The target is a DUF2203 family protein from an Acidobacteriota bacterium.

Target sequence: MSNNWFTPHTARLAAQRLEPLASRVSREFRRLQVVAPMPVTEGPVEPAYFAAVCRFHRVARRLSHEGVLFRDLAKGWFEFPARRAGRTVLLAWRLGEPVPAGWSERGQRDGPLRLDESGPWDDPADAS

Starting nanobody, numbered sequentially along the chain: EVQLVESGGGLVQAGGSLRLSCVASGITPNNFFMAWYRQPPGNERDWVATILDTITFYADSVKGRFTVSRDNAKNTLYLQMNSLEPEDTATYYCWDPLNEIWGQGTLVTVSS

Predicted structure:
Amino acid sequence: MSNNWFTPHTARLAAQRLEPLASRVSREFRRLQVVAPMPVTEGPVEPAYFAAVCRFHRVARRLSHEGVLFRDLAKGWFEFPARRAGRTVLLAWRLGEPVPAGWSERGQRDGPLRLDESGPWDDPADAS
Amino acid sequence: EVQLVESGGGLVQAGGSLRLSCVASGITPNNFFMAWYRQPPGNERDWVATILDTITFYADSVKGRFTVSRDNAKNTLYLQMNSLEPEDTATYYCWDPLNEIWGQGTLVTVSS
């Protein structure tokens, strides 16, 4: 069965292949932020908002279908789910930096990244 | 895979309030881009609200009464529903546009 997690090695390869798409996702999100004012509780949704959301969704779903998670799109920060010693962790992908930039436990996403890439890293190919 | 499970539905009097929850389980904890839909009895699913990072959007019929929010630590999306009206009666679904996954739904019945 196909799985949605990576190793540091496969994440590095995916980031190289997906960099143009990830850059586009970050740009479309920043454009959306420019046209999307504070949350509005009254009135119809402006057509410009709808169009911007649709443009963002189109590129974001493509990147998400590759198994990439979003951390901070304005900064160009993404994550790859991985499994380390049988636990799900998140490999950091920050545009313009070597991949992975580090890793974190799922529940500690806001903490400092861990830099030690030693394993064991579960390989999706071995999970089937 | 990712699964979405809604809860918090039930029977409530008109003018009342409910808070719905949608818990994401599985490997992908990304609640970045989520939406609520509802399906009134015998009708199509209608969009209710969307949250995209900190930006929220609402259908006209629920603006000012409903608030979408999330708790990233619990991988939970919320829909606070106030000033409920009988026309809010529906099965409420959460939707993950990135993974293209629907929850199973939670029924809300608003009586007169």

All structures and binding effects described here are computed, and none has been tested by experiment.

## Trial 1: F32V/P97Y

The binder's Phe32, in CDR1, packs against target Phe29, Phe56, Phe70 and Leu73, while Pro97, in CDR3, touches target His57 and hydrogen-bonds to it through its backbone. The variant ranks better and becomes the current lead. Val32 retains the Phe70 contact, Tyr97 preserves both His57 interactions, and binder Asn30 gains hydrogen bonds to target Ser64 and the backbone of Val68 and Phe70. A smaller residue 32 may let CDR1 settle closer, though either edit could be responsible.

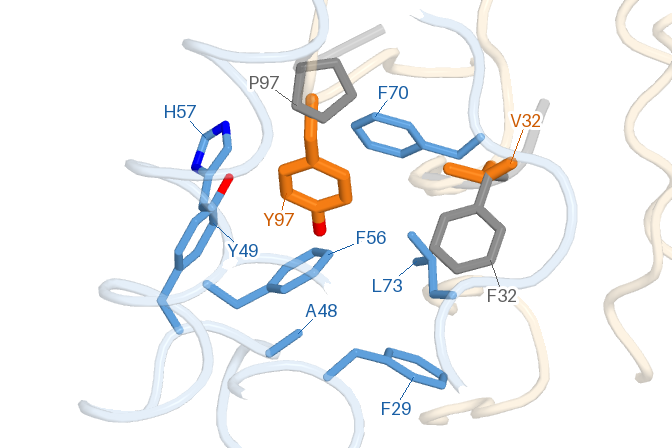
F32V/P97Y near target Phe56, His57 and Phe70, with old side chains gray, new ones orange and target residues blue. Dashes in these pictures mark polar contacts in a single prediction; only those that persist from model to model count as bonds in the text.

## Trial 2: V32F/Y97R

Val32 rests on target Phe70, and Tyr97 on His57. With both replaced, predicted affinity is far lower. Phe32 meets Leu73 instead, Arg97 only grazes His57, and binder Phe33 loses target Phe56. Weaker packing around that helix is a plausible cause.

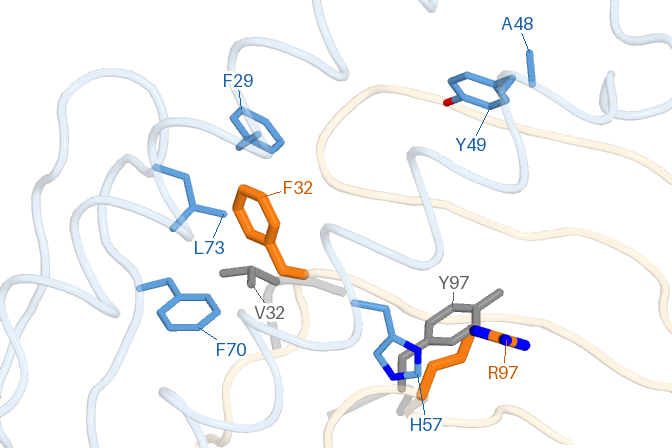
V32F/Y97R with target His57, Phe70 and Leu73.

## Trial 3: P29K/L98Y

Pro29 in CDR1 brushes target Leu69 and Arg106, and Leu98 in CDR3 nestles among target Ala60, Arg61, Ser64 and Phe70. The pair ranks far worse. No reliable binding pose emerges. Tyrosine may crowd the leucine's site, or losing proline may loosen CDR1.

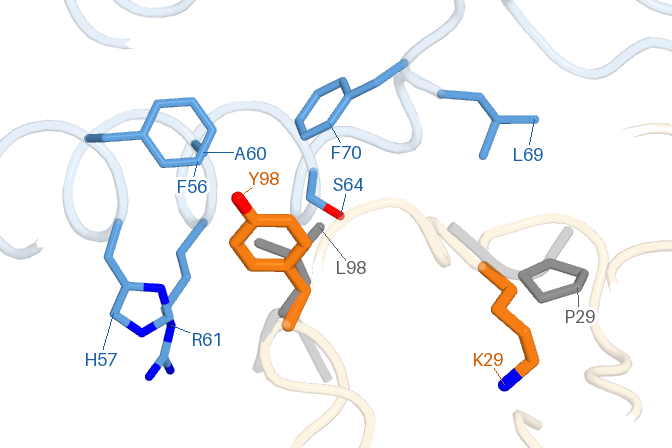
P29K/L98Y with target Ala60, Arg61, Ser64, Leu69 and Phe70.

## Trial 4: F57T

In the current lead, Phe57 of CDR2 has no consistent contact with the target. Predicted binding is improved by threonine, and the edit is carried forward. Thr57 packs on target Tyr49, and binder Ile52's predecessor at this stage, Leu52, regains target Leu32 as binder Ile55 loses it. A compact side chain seems to fit this edge better than a ring.

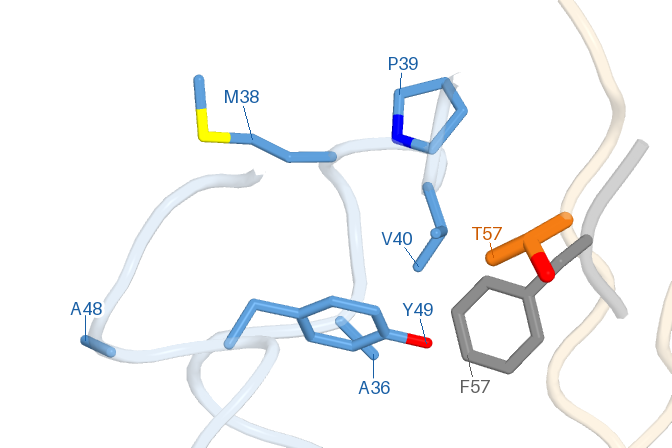
F57T beside target Ala36, Met38 and Tyr49.

## Trial 5: T28L/L98Y

Thr28 in CDR1 touches target Leu69 and Pro81. Leu98 holds its site and now also makes a backbone hydrogen bond to target His65. This variant ranks far lower, and its placement on the target is uncertain. The shared failure with trial 3 casts suspicion on Tyr98, although Leu28 also adds bulk.

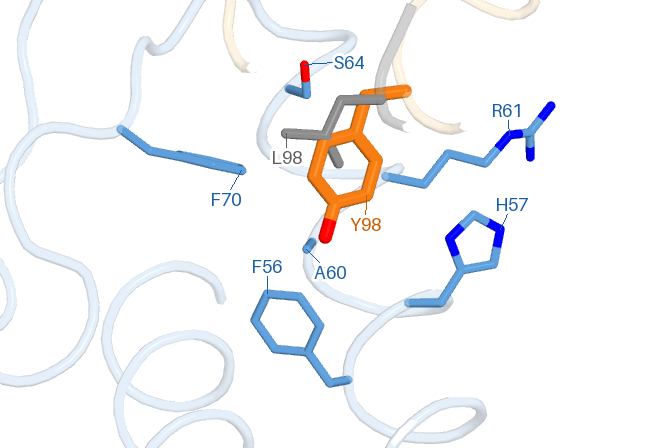
L98Y with target Ala60, Arg61, Ser64 and Phe70.

## Trial 6: N99Y

Asn99 in CDR3 makes no lasting target contact. Predicted binding is sharply reduced by the edit. Tyr99 just reaches target Ser64, while binder Asn30 loses its bonds to Ser64 and Val68, and binder Leu52 loses target Phe29. The ring probably disturbs how the neighboring loops sit.

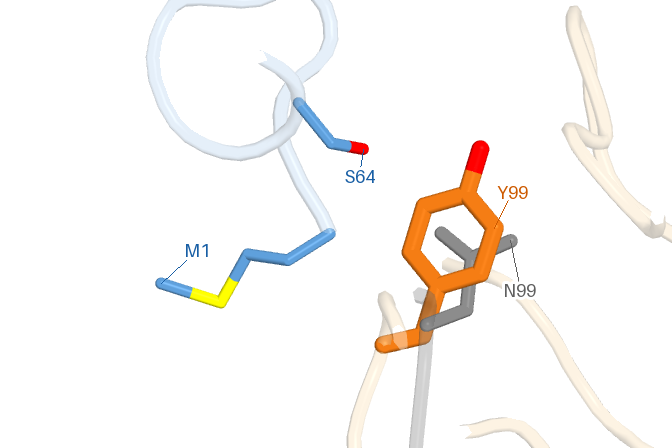
N99Y near target Met1 and Ser64.

## Trial 7: E100A

Glu100 in CDR3 forms a salt bridge with target Arg61. The alanine variant ranks far worse. Ala100 hardly reaches Arg61, the binder shifts, and the backbone of binder Gly26 loses a hydrogen bond to target Arg106. The charge pair likely helps fix the binder's orientation.

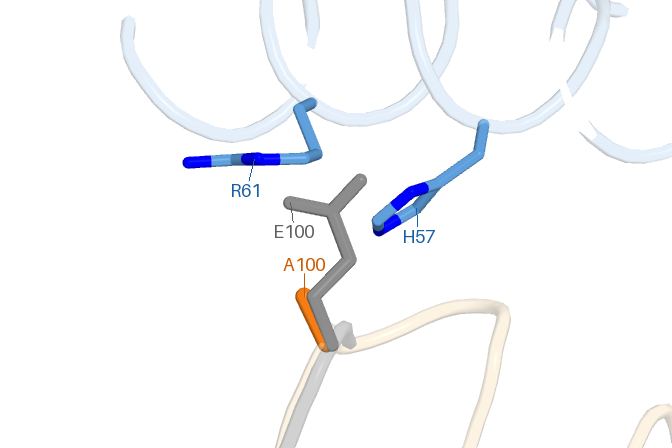
E100A with target His57 and Arg61, the two models superimposed.

## Trial 8: F33Y/L52F

Phe33 in CDR1 lies against target Phe56 and His57, and Leu52 in CDR2 against target Phe29, Leu32 and Phe56. Predicted affinity is much lower, and the model finds no dependable pose. Both edits enlarge side chains that meet Phe56, so crowding is plausible.

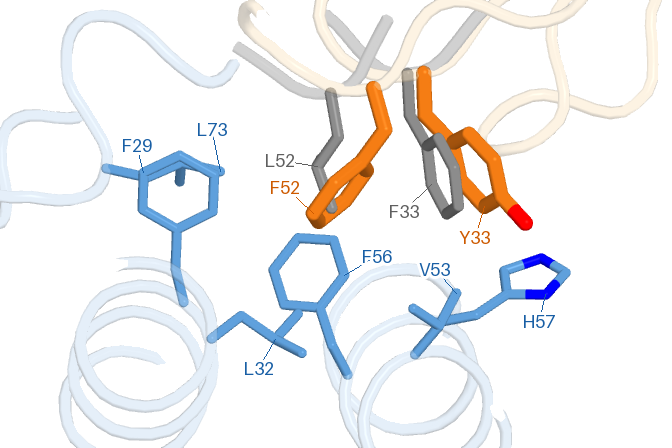
F33Y/L52F with target Phe29, Leu32, Phe56 and His57.

## Trial 9: I27V/L52G

Ile27 in CDR1 packs on target Trp5, and its backbone bonds to target Arg106. Leu52 covers the hydrophobic patch around target Phe29. Shrinking both gives a design that ranks far lower, with no well-defined complex. Glycine would leave that patch uncovered, probably a greater loss than shortening Ile27.

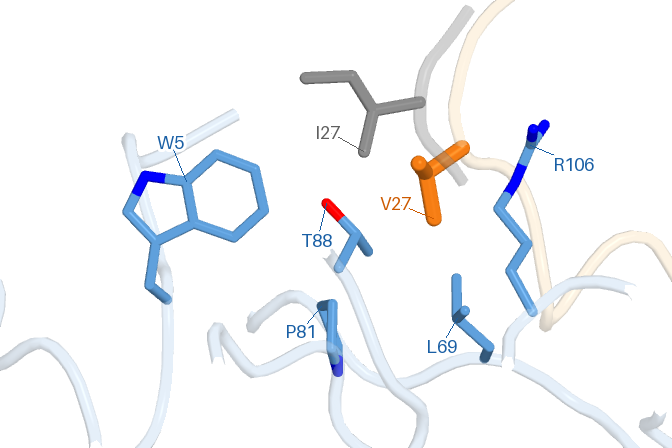
I27V with target Trp5 and Arg106, the two models superimposed.

## Trial 10: N30S

Asn30 in CDR1 touches target Leu69 and hydrogen-bonds to Ser64 and the backbone of Val68 and Phe70. With serine, predicted binding is reduced. Ser30 bonds to and packs on Phe70 but loses the other partners, apparently being too short to bridge them as the amide does.

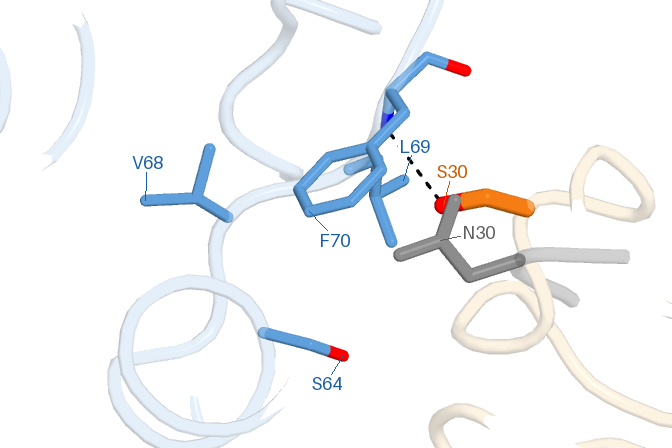
N30S with target Ser64, Val68, Leu69 and Phe70.

## Trial 11: T28A/L52I

Thr28 contacts target Leu69 and Pro81, while Leu52 contacts target Phe29, Leu32 and Phe56. The variant ranks higher and takes over as the current lead. Ala28 keeps only Pro81, Ile52 adds target Val53 to the leucine's partners, and binder Ile55 recovers target Leu32. Fuller hydrophobic packing may outweigh binder Asp53 coming close to the like-charged target Asp72, but the two edits are not tested separately.

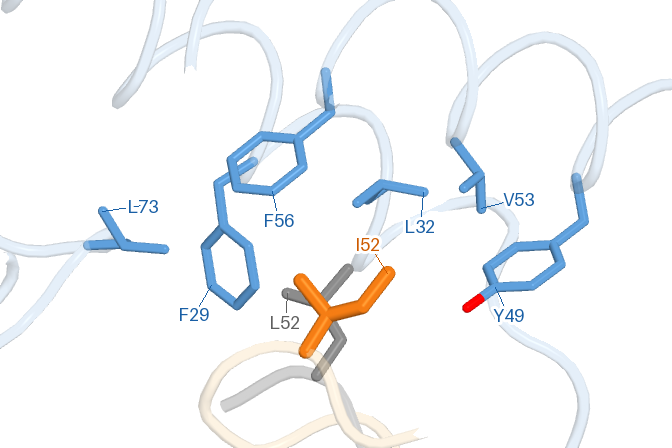
L52I among target Phe29, Leu32, Val53 and Phe56.

## Trial 12: V32Y/F33N

Val32 now touches target Phe70 and Leu73, and Phe33 still meets Phe56 and His57. The result ranks far worse. Tyr32 trades Leu73 for packing and a hydrogen bond at target Arg71, Asn33 loses Phe56, and the backbone bond of binder Tyr97 moves from target His57 to Arg61. The new polar contacts seem a poor exchange for hydrophobic packing.

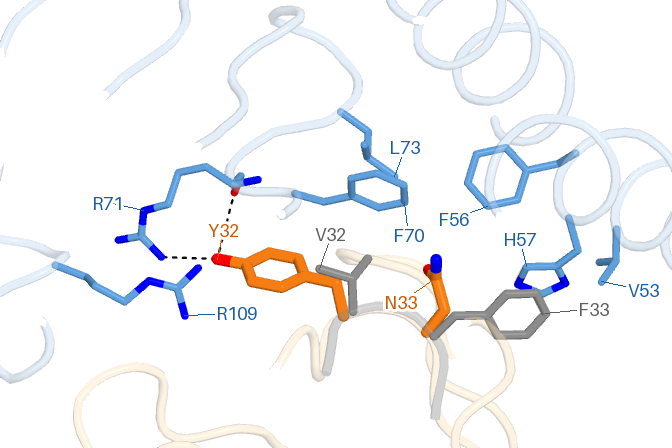
V32Y/F33N with target Phe56, His57, Phe70 and Arg71.

## Trial 13: V32I/F33L

These edits keep both positions hydrophobic, with Val32 again starting against target Phe70 and Leu73, and Phe33 against Phe56 and His57. Predicted affinity is far lower. The new residues touch the same partners, so the contacts do not explain the drop. Exact shape or the aromatic ring at 33 may matter.

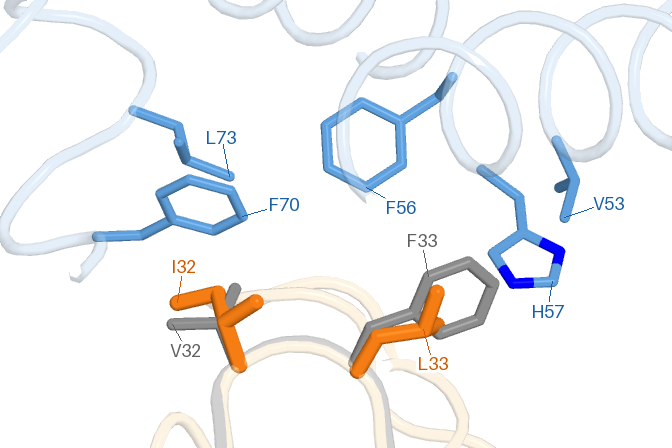
V32I/F33L with target Phe56, His57, Phe70 and Leu73.

## Trial 14: I52L/L98Y

Ile52 spans target Phe29, Leu32, Val53 and Phe56, and Leu98 sits between the target's Ala60 helix and Phe70 strand. Predicted binding is greatly reduced, and no trustworthy pose remains. Earlier leads accommodate Leu52, making Tyr98 the likelier cause.

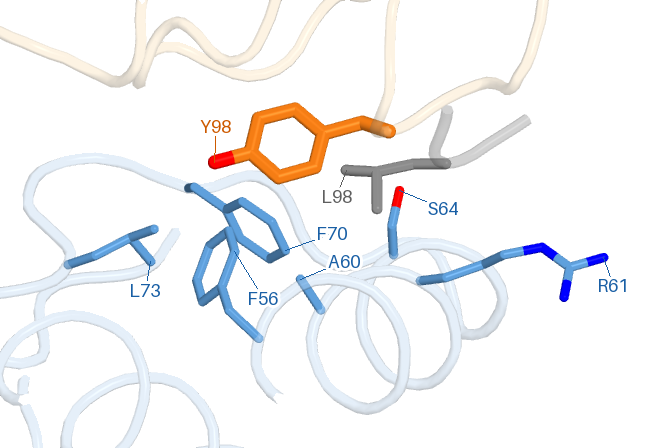
L98Y with target Ala60, Arg61, Ser64 and Phe70.

## Trial 15: I52W

Here Ile52 alone changes, at its site on target Phe29, Leu32, Val53 and Phe56. Tryptophan ranks far lower. The model cannot place the binder with confidence, suggesting that this patch has no room for so large a ring.

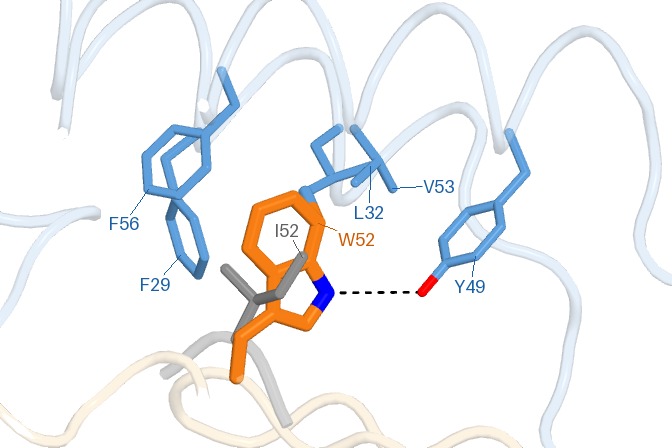
I52W among target Phe29, Leu32, Val53 and Phe56.

## Trial 16: T57I/L98R

Thr57 touches target Pro37 and Tyr49, and Leu98 packs on target Ala60, Arg61, Ser64 and Phe70. The variant ranks far worse and lacks a convincing pose. Arg98 would bring a long, positive side chain next to Arg61, a likely penalty, though Ile57 may contribute.

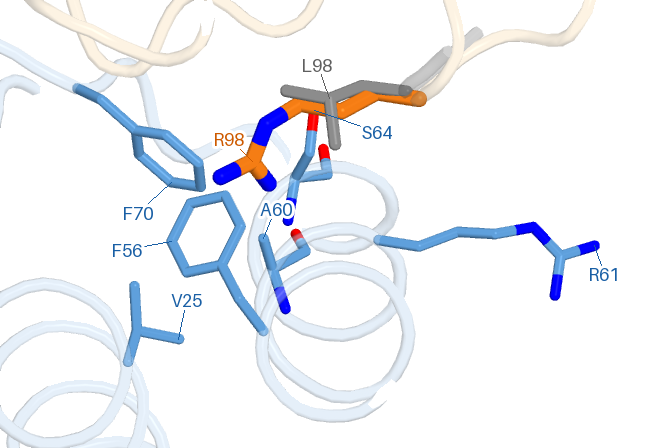
L98R with target Ala60, Arg61 and Phe70, the two models superimposed.

## Trial 17: A28M/L98V

Ala28 rests on target Pro81, while Leu98 fills its site beside target Ala60 and Phe70. Predicted affinity is much lower. Met28 adds target Thr88, but Val98 only skims Arg61 and Ser64. Binder Ile27 also loses target Trp5, and binder Ile55 loses target Tyr49. Valine appears too short for the site, although methionine could also displace CDR1.

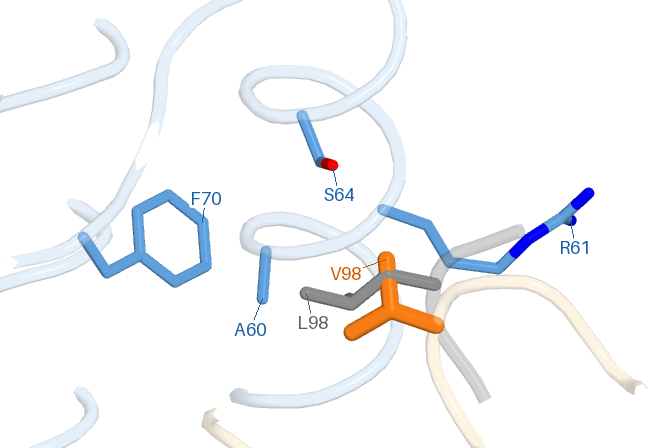
L98V with target Ala60, Arg61, Ser64 and Phe70.

## The final design

The best design is the lead from trial 11, carrying T28A/F32V/L52I/F57T/P97Y. It ranks far better than the starting nanobody, and its interface is predicted with confidence.

Final sequence: EVQLVESGGGLVQAGGSLRLSCVASGIAPNNVFMAWYRQPPGNERDWVATIIDTITTYADSVKGRFTVSRDNAKNTLYLQMNSLEPEDTATYYCWDYLNEIWGQGTLVTVSS

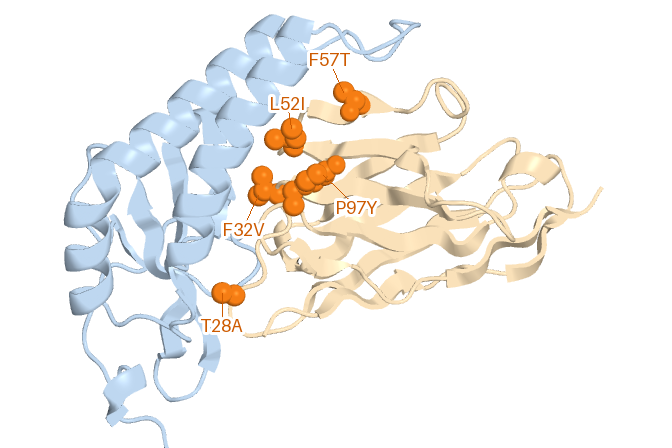
The final complex, with the target pale blue, the binder pale orange and side chains that differ from the start as orange spheres.

## What this target wants

The predictions favor closely fitted hydrophobic side chains at the center. Binder Ile52 and Ile55 cover the target helices around Phe29 and Leu32, Phe33 meets target Phe56 and His57, and a small Val32 rests on target Phe70 and Leu73. Leucine looks best at binder position 98, between target Ala60 and Phe70: every variant with tyrosine, arginine or valine there ranks far worse, though each carries a second edit.

The favored polar anchors are the amide of binder Asn30, which bridges target Ser64 and the backbone of Val68 and Phe70, and the acid of binder Glu100, paired with target Arg61. Binder Tyr97 lies against target His57. At the edges, the best design uses compact residues, Ala28 on target Pro81 and Thr57 on target Tyr49.

The models argue against tryptophan at binder position 52, tyrosine at 99, and shortening Asn30 or Glu100. Paired edits also warn against enlarging residue 32, replacing Phe33, or putting phenylalanine or glycine at 52.